Scientist: The target is the transcriptional regulator MntR from a Spirochaetota bacterium, with this sequence: MTQSVEDYLEAVYLLSGESEDVRVTDLSARLSVKKPSVVHALKTLTQKNFVKREHYGTVRLTTEGYAAARKIFRRHTVIKQFLISALGESEENAEKDACALEHILSNEALVKIARFGKRRTNDTR

The starting minibinder is: MLNKGKLTKEQKKARREIFRLGKPQFEQQYGKKGFKKVEKKLKKILEESFKKAENYDDLEDRIVRNKKLSRKEKSFLTLGIVYLLADKQ

Structure prediction before any mutation:
Amino acid sequence: MTQSVEDYLEAVYLLSGESEDVRVTDLSARLSVKKPSVVHALKTLTQKNFVKREHYGTVRLTTEGYAAARKIFRRHTVIKQFLISALGESEENAEKDACALEHILSNEALVKIARFGKRRTNDTR
Amino acid sequence: MLNKGKLTKEQKKARREIFRLGKPQFEQQYGKKGFKKVEKKLKKILEESFKKAENYDDLEDRIVRNKKLSRKEKSFLTLGIVYLLADKQ
């Protein structure tokens, strides 16, 4: 799954917690992209069975979509926290860097980053 | 993974660890005063979500979908879950 498609999937996940009805306009605003780009990404996500288009243009996640989006959100959260706490990055730069890195890093790197963060938490009492 | 409706002794310990593991990161970013303002709400929501969850994946989805949580509060609890499970891979 491409980086831009994963960003759209994560946006649907987060917006589904804010509203029952996730729409193209909501995604366009959240991601600061034009509606045709949203429609294109939703076609890709639908083909992958990660989302369903509902009557009147709303969007919901499938079971597979939840699983995929959850993994993306976990990766983003772990990477961002590492950049802030271990490397001392600003929140703004950590957010940007986490968004870029979450699609690139191997699963091994992410597991080790999470373990490192856990050890730091236990050691900083 | 999780028993629906009632928690075992081990699950109650896991619930406490999720909160403990996420707390320092929240305090680092938002201050101890910021954490104190939401602490009671977060403990209550985590407990309620834990009682209903089928497994840790479901627990995370319930947290992310909780309308009473801000995005940073969702990240705090998710981080605790991820840290709890980090050594089990």

Colleague: All the structures and binding outcomes here are computed predictions, not laboratory measurements.

Scientist: The first round makes R65->L and R71->Y in the binder. What happens?

Colleague: The design ranks better and becomes the parent. In helix 3, L65 gives up arginine's hydrogen bond to target Y66 but rests against Y66 and S16. In helix 4, R71 has a salt bridge to target E95 but sits near the like-charged R30. Y71 keeps the contact with target L14, adds F73 and hydrogen-bonds to H76. An uncharged side chain plausibly suits that hydrophobic patch, though either change could explain the gain.

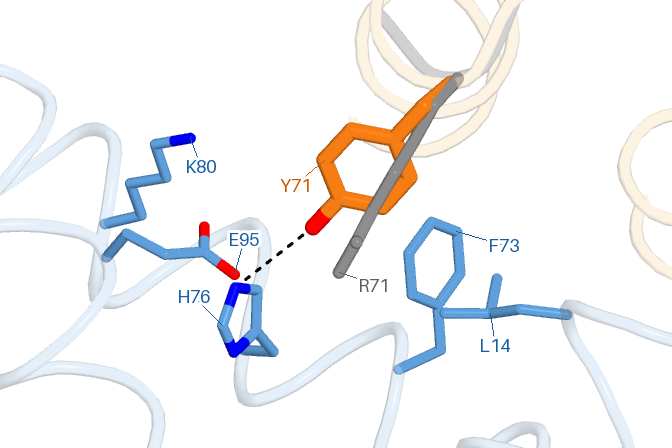
R71->Y near target L14, F73, H76, K80 and E95, with the old side chain gray, the new one orange and target residues blue. These views use one predicted model apiece and draw its polar contacts as dashes; the description keeps to bonds found in a majority of the models.

Scientist: What about Q25->H with L79->Q?

Colleague: Predicted binding is reduced, so the parent stays. H25, in helix 1, keeps the hydrogen bond to target T121 and adds one to Q81. In helix 4, L79 lies against target T77, V78 and Q81, whereas Q79 loses V78. A polar amide may be a poor substitute beside that valine, but the changes aren't separated.

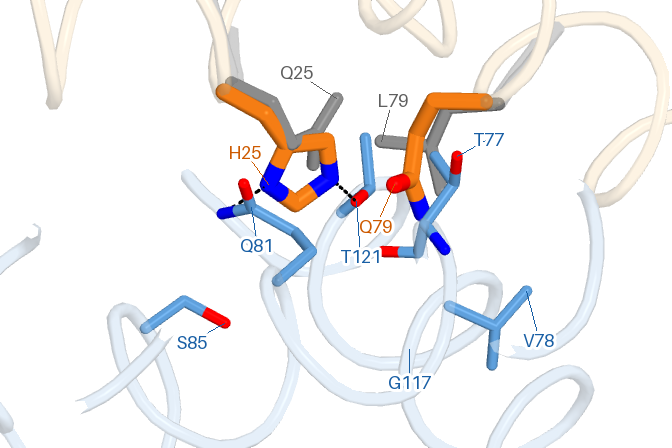
Q25->H and L79->Q with target T77, V78, Q81, S85, G117 and T121.

Scientist: And P24->Y together with Y83->D?

Colleague: That comes out far behind in the prediction and is dropped. Y24, in helix 1, extends proline's contact with target T121 to R120 and T124. In helix 4, Y83 covers target A114, G117 and K118 and hydrogen-bonds through the backbone to K118, while D83 only grazes K118 and T121. Binder V82 and A86 lose contacts too. I suspect a short, charged side chain can't replace the ring's nonpolar surface.

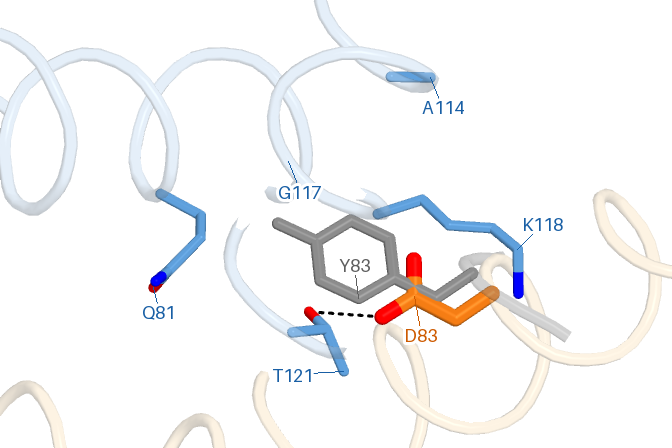
Y83->D with target Q81, A114, G117, K118 and T121.

Scientist: How do D61->I and D87->Q fare?

Colleague: They rank worse and aren't kept. D61, in helix 3, hydrogen-bonds to target Y13 and forms a salt bridge with R70; isoleucine just leans against Y66 and R70. At the end of helix 4, D87 pairs with target R115 and K118, while glutamine merely touches K118. Both changes remove a negative charge facing basic residues, which probably explains the cost.

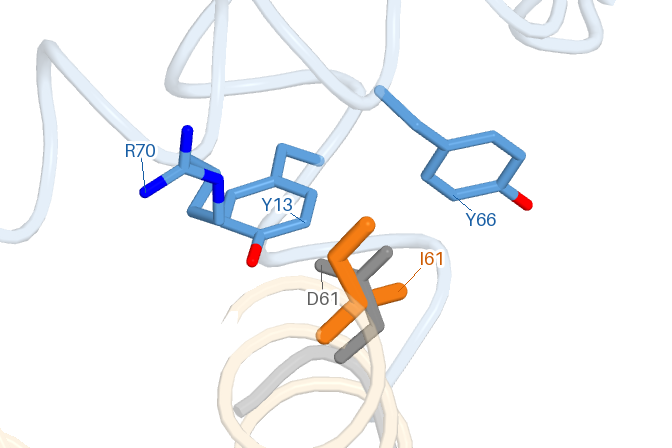
D61->I with target Y13, Y66 and R70.

Scientist: What does P24->F do alone?

Colleague: Predicted binding is improved, giving a new parent. The ring keeps the contact with target T121 and reaches T124. Binder Q25, Q29 and Y30 also gain contacts with target Q81, I84 and E91, respectively. Extra nonpolar surface may help, as may removing a proline from a helix. This also points toward D83 as the trouble in the earlier pair.

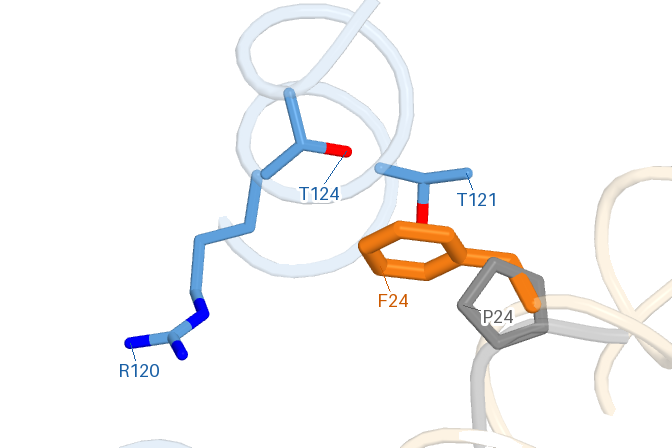
P24->F with target R120, T121 and T124.

Scientist: Next is K74->A, in the binder's helix 4.

Colleague: The calculation strongly disfavors it, so lysine stays. K74 hydrogen-bonds to the backbone of target G17, and alanine makes no lasting contact. Binder Y83 also loses its backbone hydrogen bond to target K118. G17 lies near a helix end, where exposed carbonyls welcome a positive group, so the lysine may be an anchor.

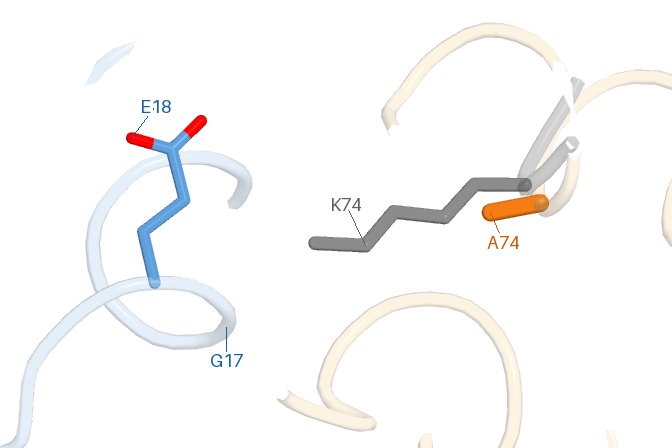
K74->A with target G17 and E18.

Scientist: What about Q25->Y, Q28->E and Y71->L together?

Colleague: They come out ahead in the prediction, and all are carried forward. Q25 hydrogen-bonds to target Q81 and T121; Y25 instead spreads across Q81, S85, G117 and T121 and hydrogen-bonds to the G117 backbone. Farther along helix 1, Q28 has no persistent contact in the parent, while E28 hydrogen-bonds to target S85 and forms a salt bridge with R120. L71 touches target L14 and F73, as tyrosine does. The new helix 1 contacts are a likely source of the gain, though no change is isolated.

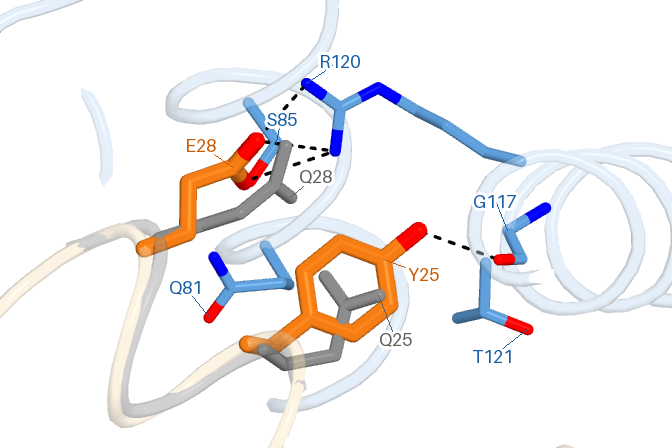
Q25->Y and Q28->E with target Q81, S85, G117, R120 and T121.

Scientist: Does T78->I, in helix 4, make a difference?

Colleague: Predicted binding is essentially unchanged, and the parent stays. Threonine and isoleucine both sit against target F73. The more hydrophobic side chain finds no new partner, which may be why it adds nothing.

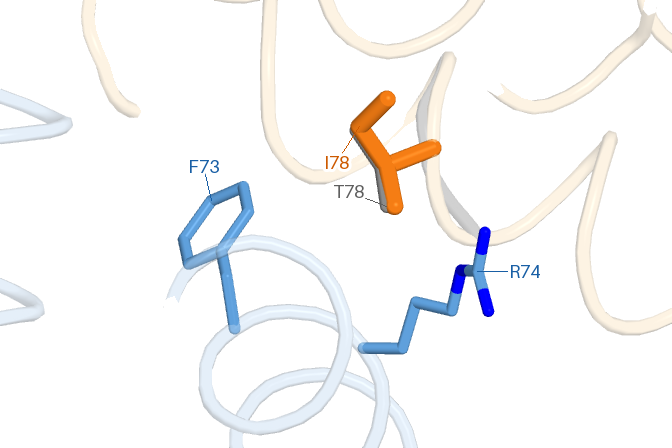
T78->I with target F73 and R74.

Scientist: And S75->E, in the same helix?

Colleague: It ranks about the same and isn't kept. Serine only brushes target F73 and T77. Glutamate meets them more fully and forms a salt bridge with K80, but also approaches the negatively charged E95. Attraction and repulsion may cancel, and binder F24 and Q29 lose contacts elsewhere.

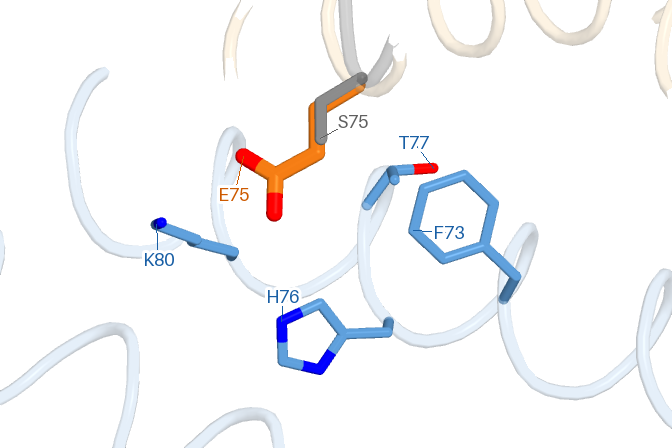
S75->E with target F73, H76, T77 and K80.

Scientist: What happens with D57->E, in helix 3?

Colleague: It comes out level in the prediction, so aspartate remains. E57 still touches target R70 and keeps the backbone hydrogen bond there, but loses the salt bridges to R70 and R74. The contacts don't explain why that costs so little, though the retained negative charge may still suit the area.

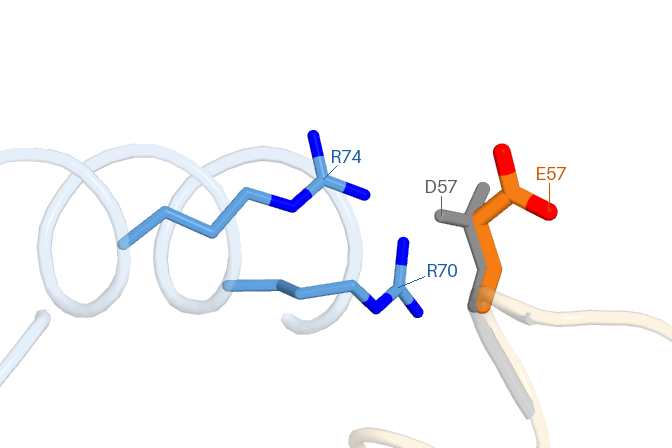
D57->E with target R70 and R74.

Scientist: How about L21->I with Y83->M?

Colleague: The calculation has no real preference, and the parent stands. In helix 1, I21 keeps leucine's contact with target K118 but loses T121. M83 covers target A114, G117 and K118 just as tyrosine does, suggesting that a flexible nonpolar chain can replace the ring. Binder E17 gains a salt bridge to target K118, while binder A86 loses its contact against R115.

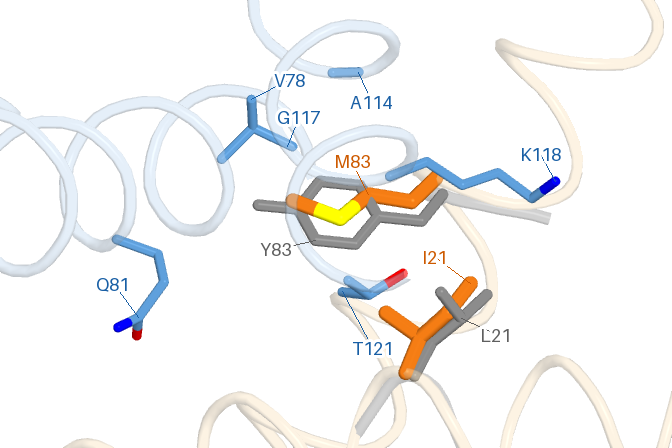
L21->I and Y83->M with target V78, Q81, A114, G117, K118 and T121.

Scientist: The next round combines L71->Y, F76->K and V82->A, all in helix 4.

Colleague: Predicted binding is about unchanged, so none is adopted. Y71 meets target L14 and F73, like leucine. F76 hardly reaches target Q81, whereas K76 hydrogen-bonds to it. A82 keeps valine's contact with target R74 but loses V78, which binder Y83 now touches. Binder Q29 and Y30 lose contacts, so gains and losses may offset.

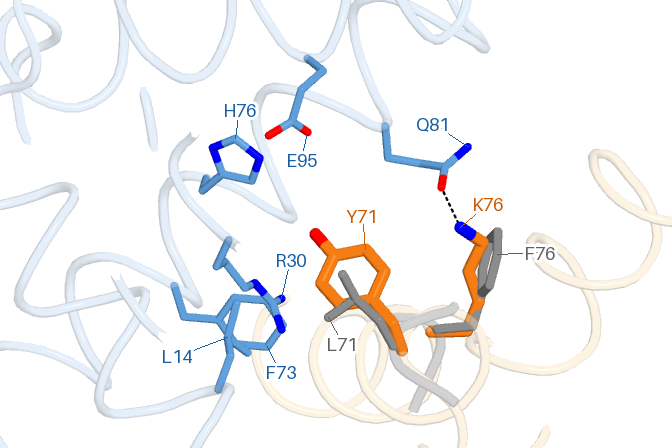
L71->Y and F76->K with target L14, R30, F73, H76, Q81 and E95.

Scientist: What about L65->F, L79->I and Y83->I?

Colleague: That design ranks far worse and is discarded. F65 adds target Y13 and G17 to leucine's S16 and Y66. I79 keeps target T77 and Q81 but loses V78, as Q79 does. I83 retains target A114, G117 and K118, although binder A86 loses A114. The ring could crowd its site, or the beta-branched isoleucines could fit the helix poorly, but the contacts don't clearly account for so large a drop.

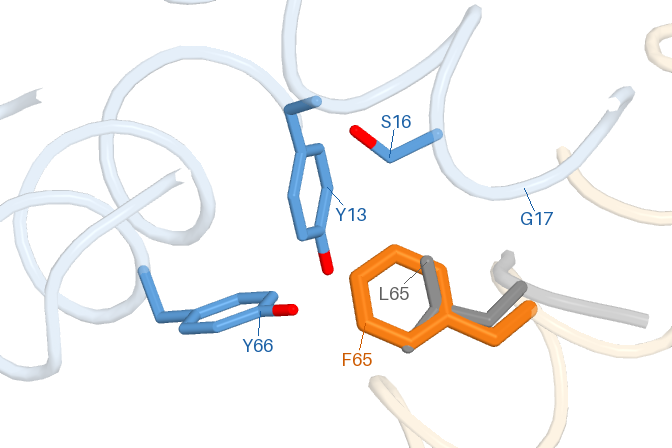
L65->F with target Y13, S16, G17 and Y66.

Scientist: And R20->N combined with L21->I and Y83->M?

Colleague: It ranks level with the parent, which stays. R20, in helix 1, hydrogen-bonds to target T121 and N122, and the shorter asparagine holds no contact. I21 and M83 keep the same target partners as the residues they replace. Since that pair is also neutral without N20, the arginine's hydrogen bonds seem dispensable here.

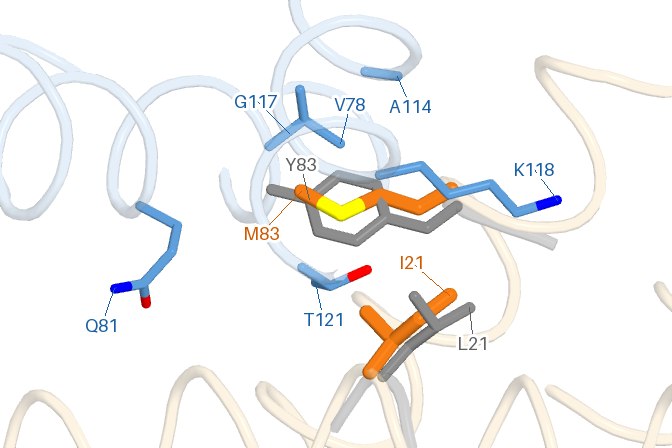
L21->I and Y83->M with target V78, Q81, A114, G117, K118 and T121.

Scientist: What does Y83->M do by itself?

Colleague: Predicted binding is effectively unchanged, and tyrosine stays. Methionine again lies across target A114, G117 and K118, with the same gain at binder E17 and loss at binder A86. This isolates the change and suggests that the site needs suitably shaped nonpolar bulk, aromatic or not.

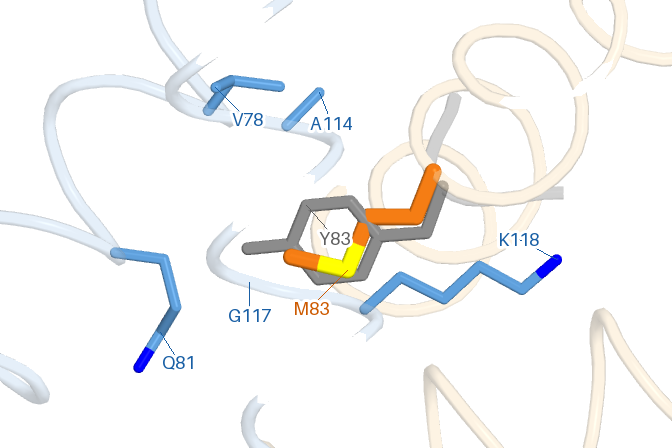
Y83->M with target V78, Q81, A114, G117 and K118.

Scientist: And T78->I together with Y83->M?

Colleague: The pair is neither favored nor disfavored by the calculation, so it isn't kept. I78 stays against target F73, and M83 against A114, G117 and K118, matching the parent's contacts there. Each is neutral alone, and combining them reveals no hidden benefit.

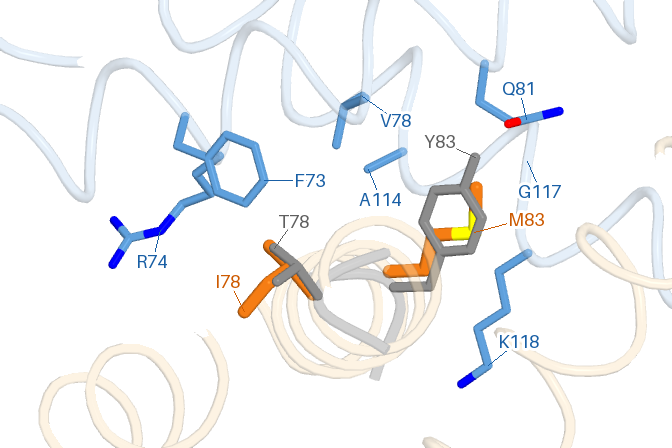
T78->I and Y83->M with target F73, R74, V78, Q81, A114, G117 and K118.

Scientist: Which design is best overall?

Colleague: The parent from the seventh round, carrying P24->F, Q25->Y, Q28->E, R65->L and R71->L. It ranks far better than the start, and its interface is predicted with confidence. Its sequence is: MLNKGKLTKEQKKARREIFRLGKFYFEEQYGKKGFKKVEKKLKKILEESFKKAENYDDLEDRIVLNKKLSLKEKSFLTLGIVYLLADKQ

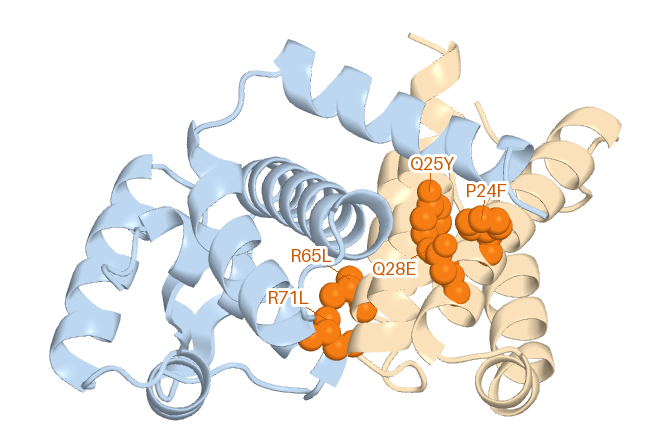
The whole final complex, with the target pale blue, the binder pale orange and side chains that differ from the start as orange spheres.

Scientist: So what does this target want from a binder?

Colleague: In binder helix 1, the predictions favor an aromatic ring at 24 against target T121 and T124. As part of a combined change, they also favor tyrosine at 25 between target Q81 and G117, and glutamate at 28 facing R120.

In helix 3, they favor leucine at 65 beside target Y66, and retaining the acidic residues at 57, 60 and 61 that face target R70 and R74, although 60 is never varied.

In helix 4, they favor leucine or tyrosine at 71 against target L14 and F73, lysine at 74 for the target's G17 backbone, and leucine at 79 reaching target V78. Position 83 takes tyrosine or methionine over target A114, G117 and K118, and aspartate at 87 complements that lysine.

The clearest thing to avoid is shortening binder K74 to alanine. Combined changes also warn against aspartate at 83, glutamine at 79, neutralizing 61 and 87 together, and pairing F65 with isoleucines at 79 and 83. Binder positions 20, 21, 57, 75 and 78 tolerate the changes tried, and an extra contact alone is no guarantee of better predicted binding.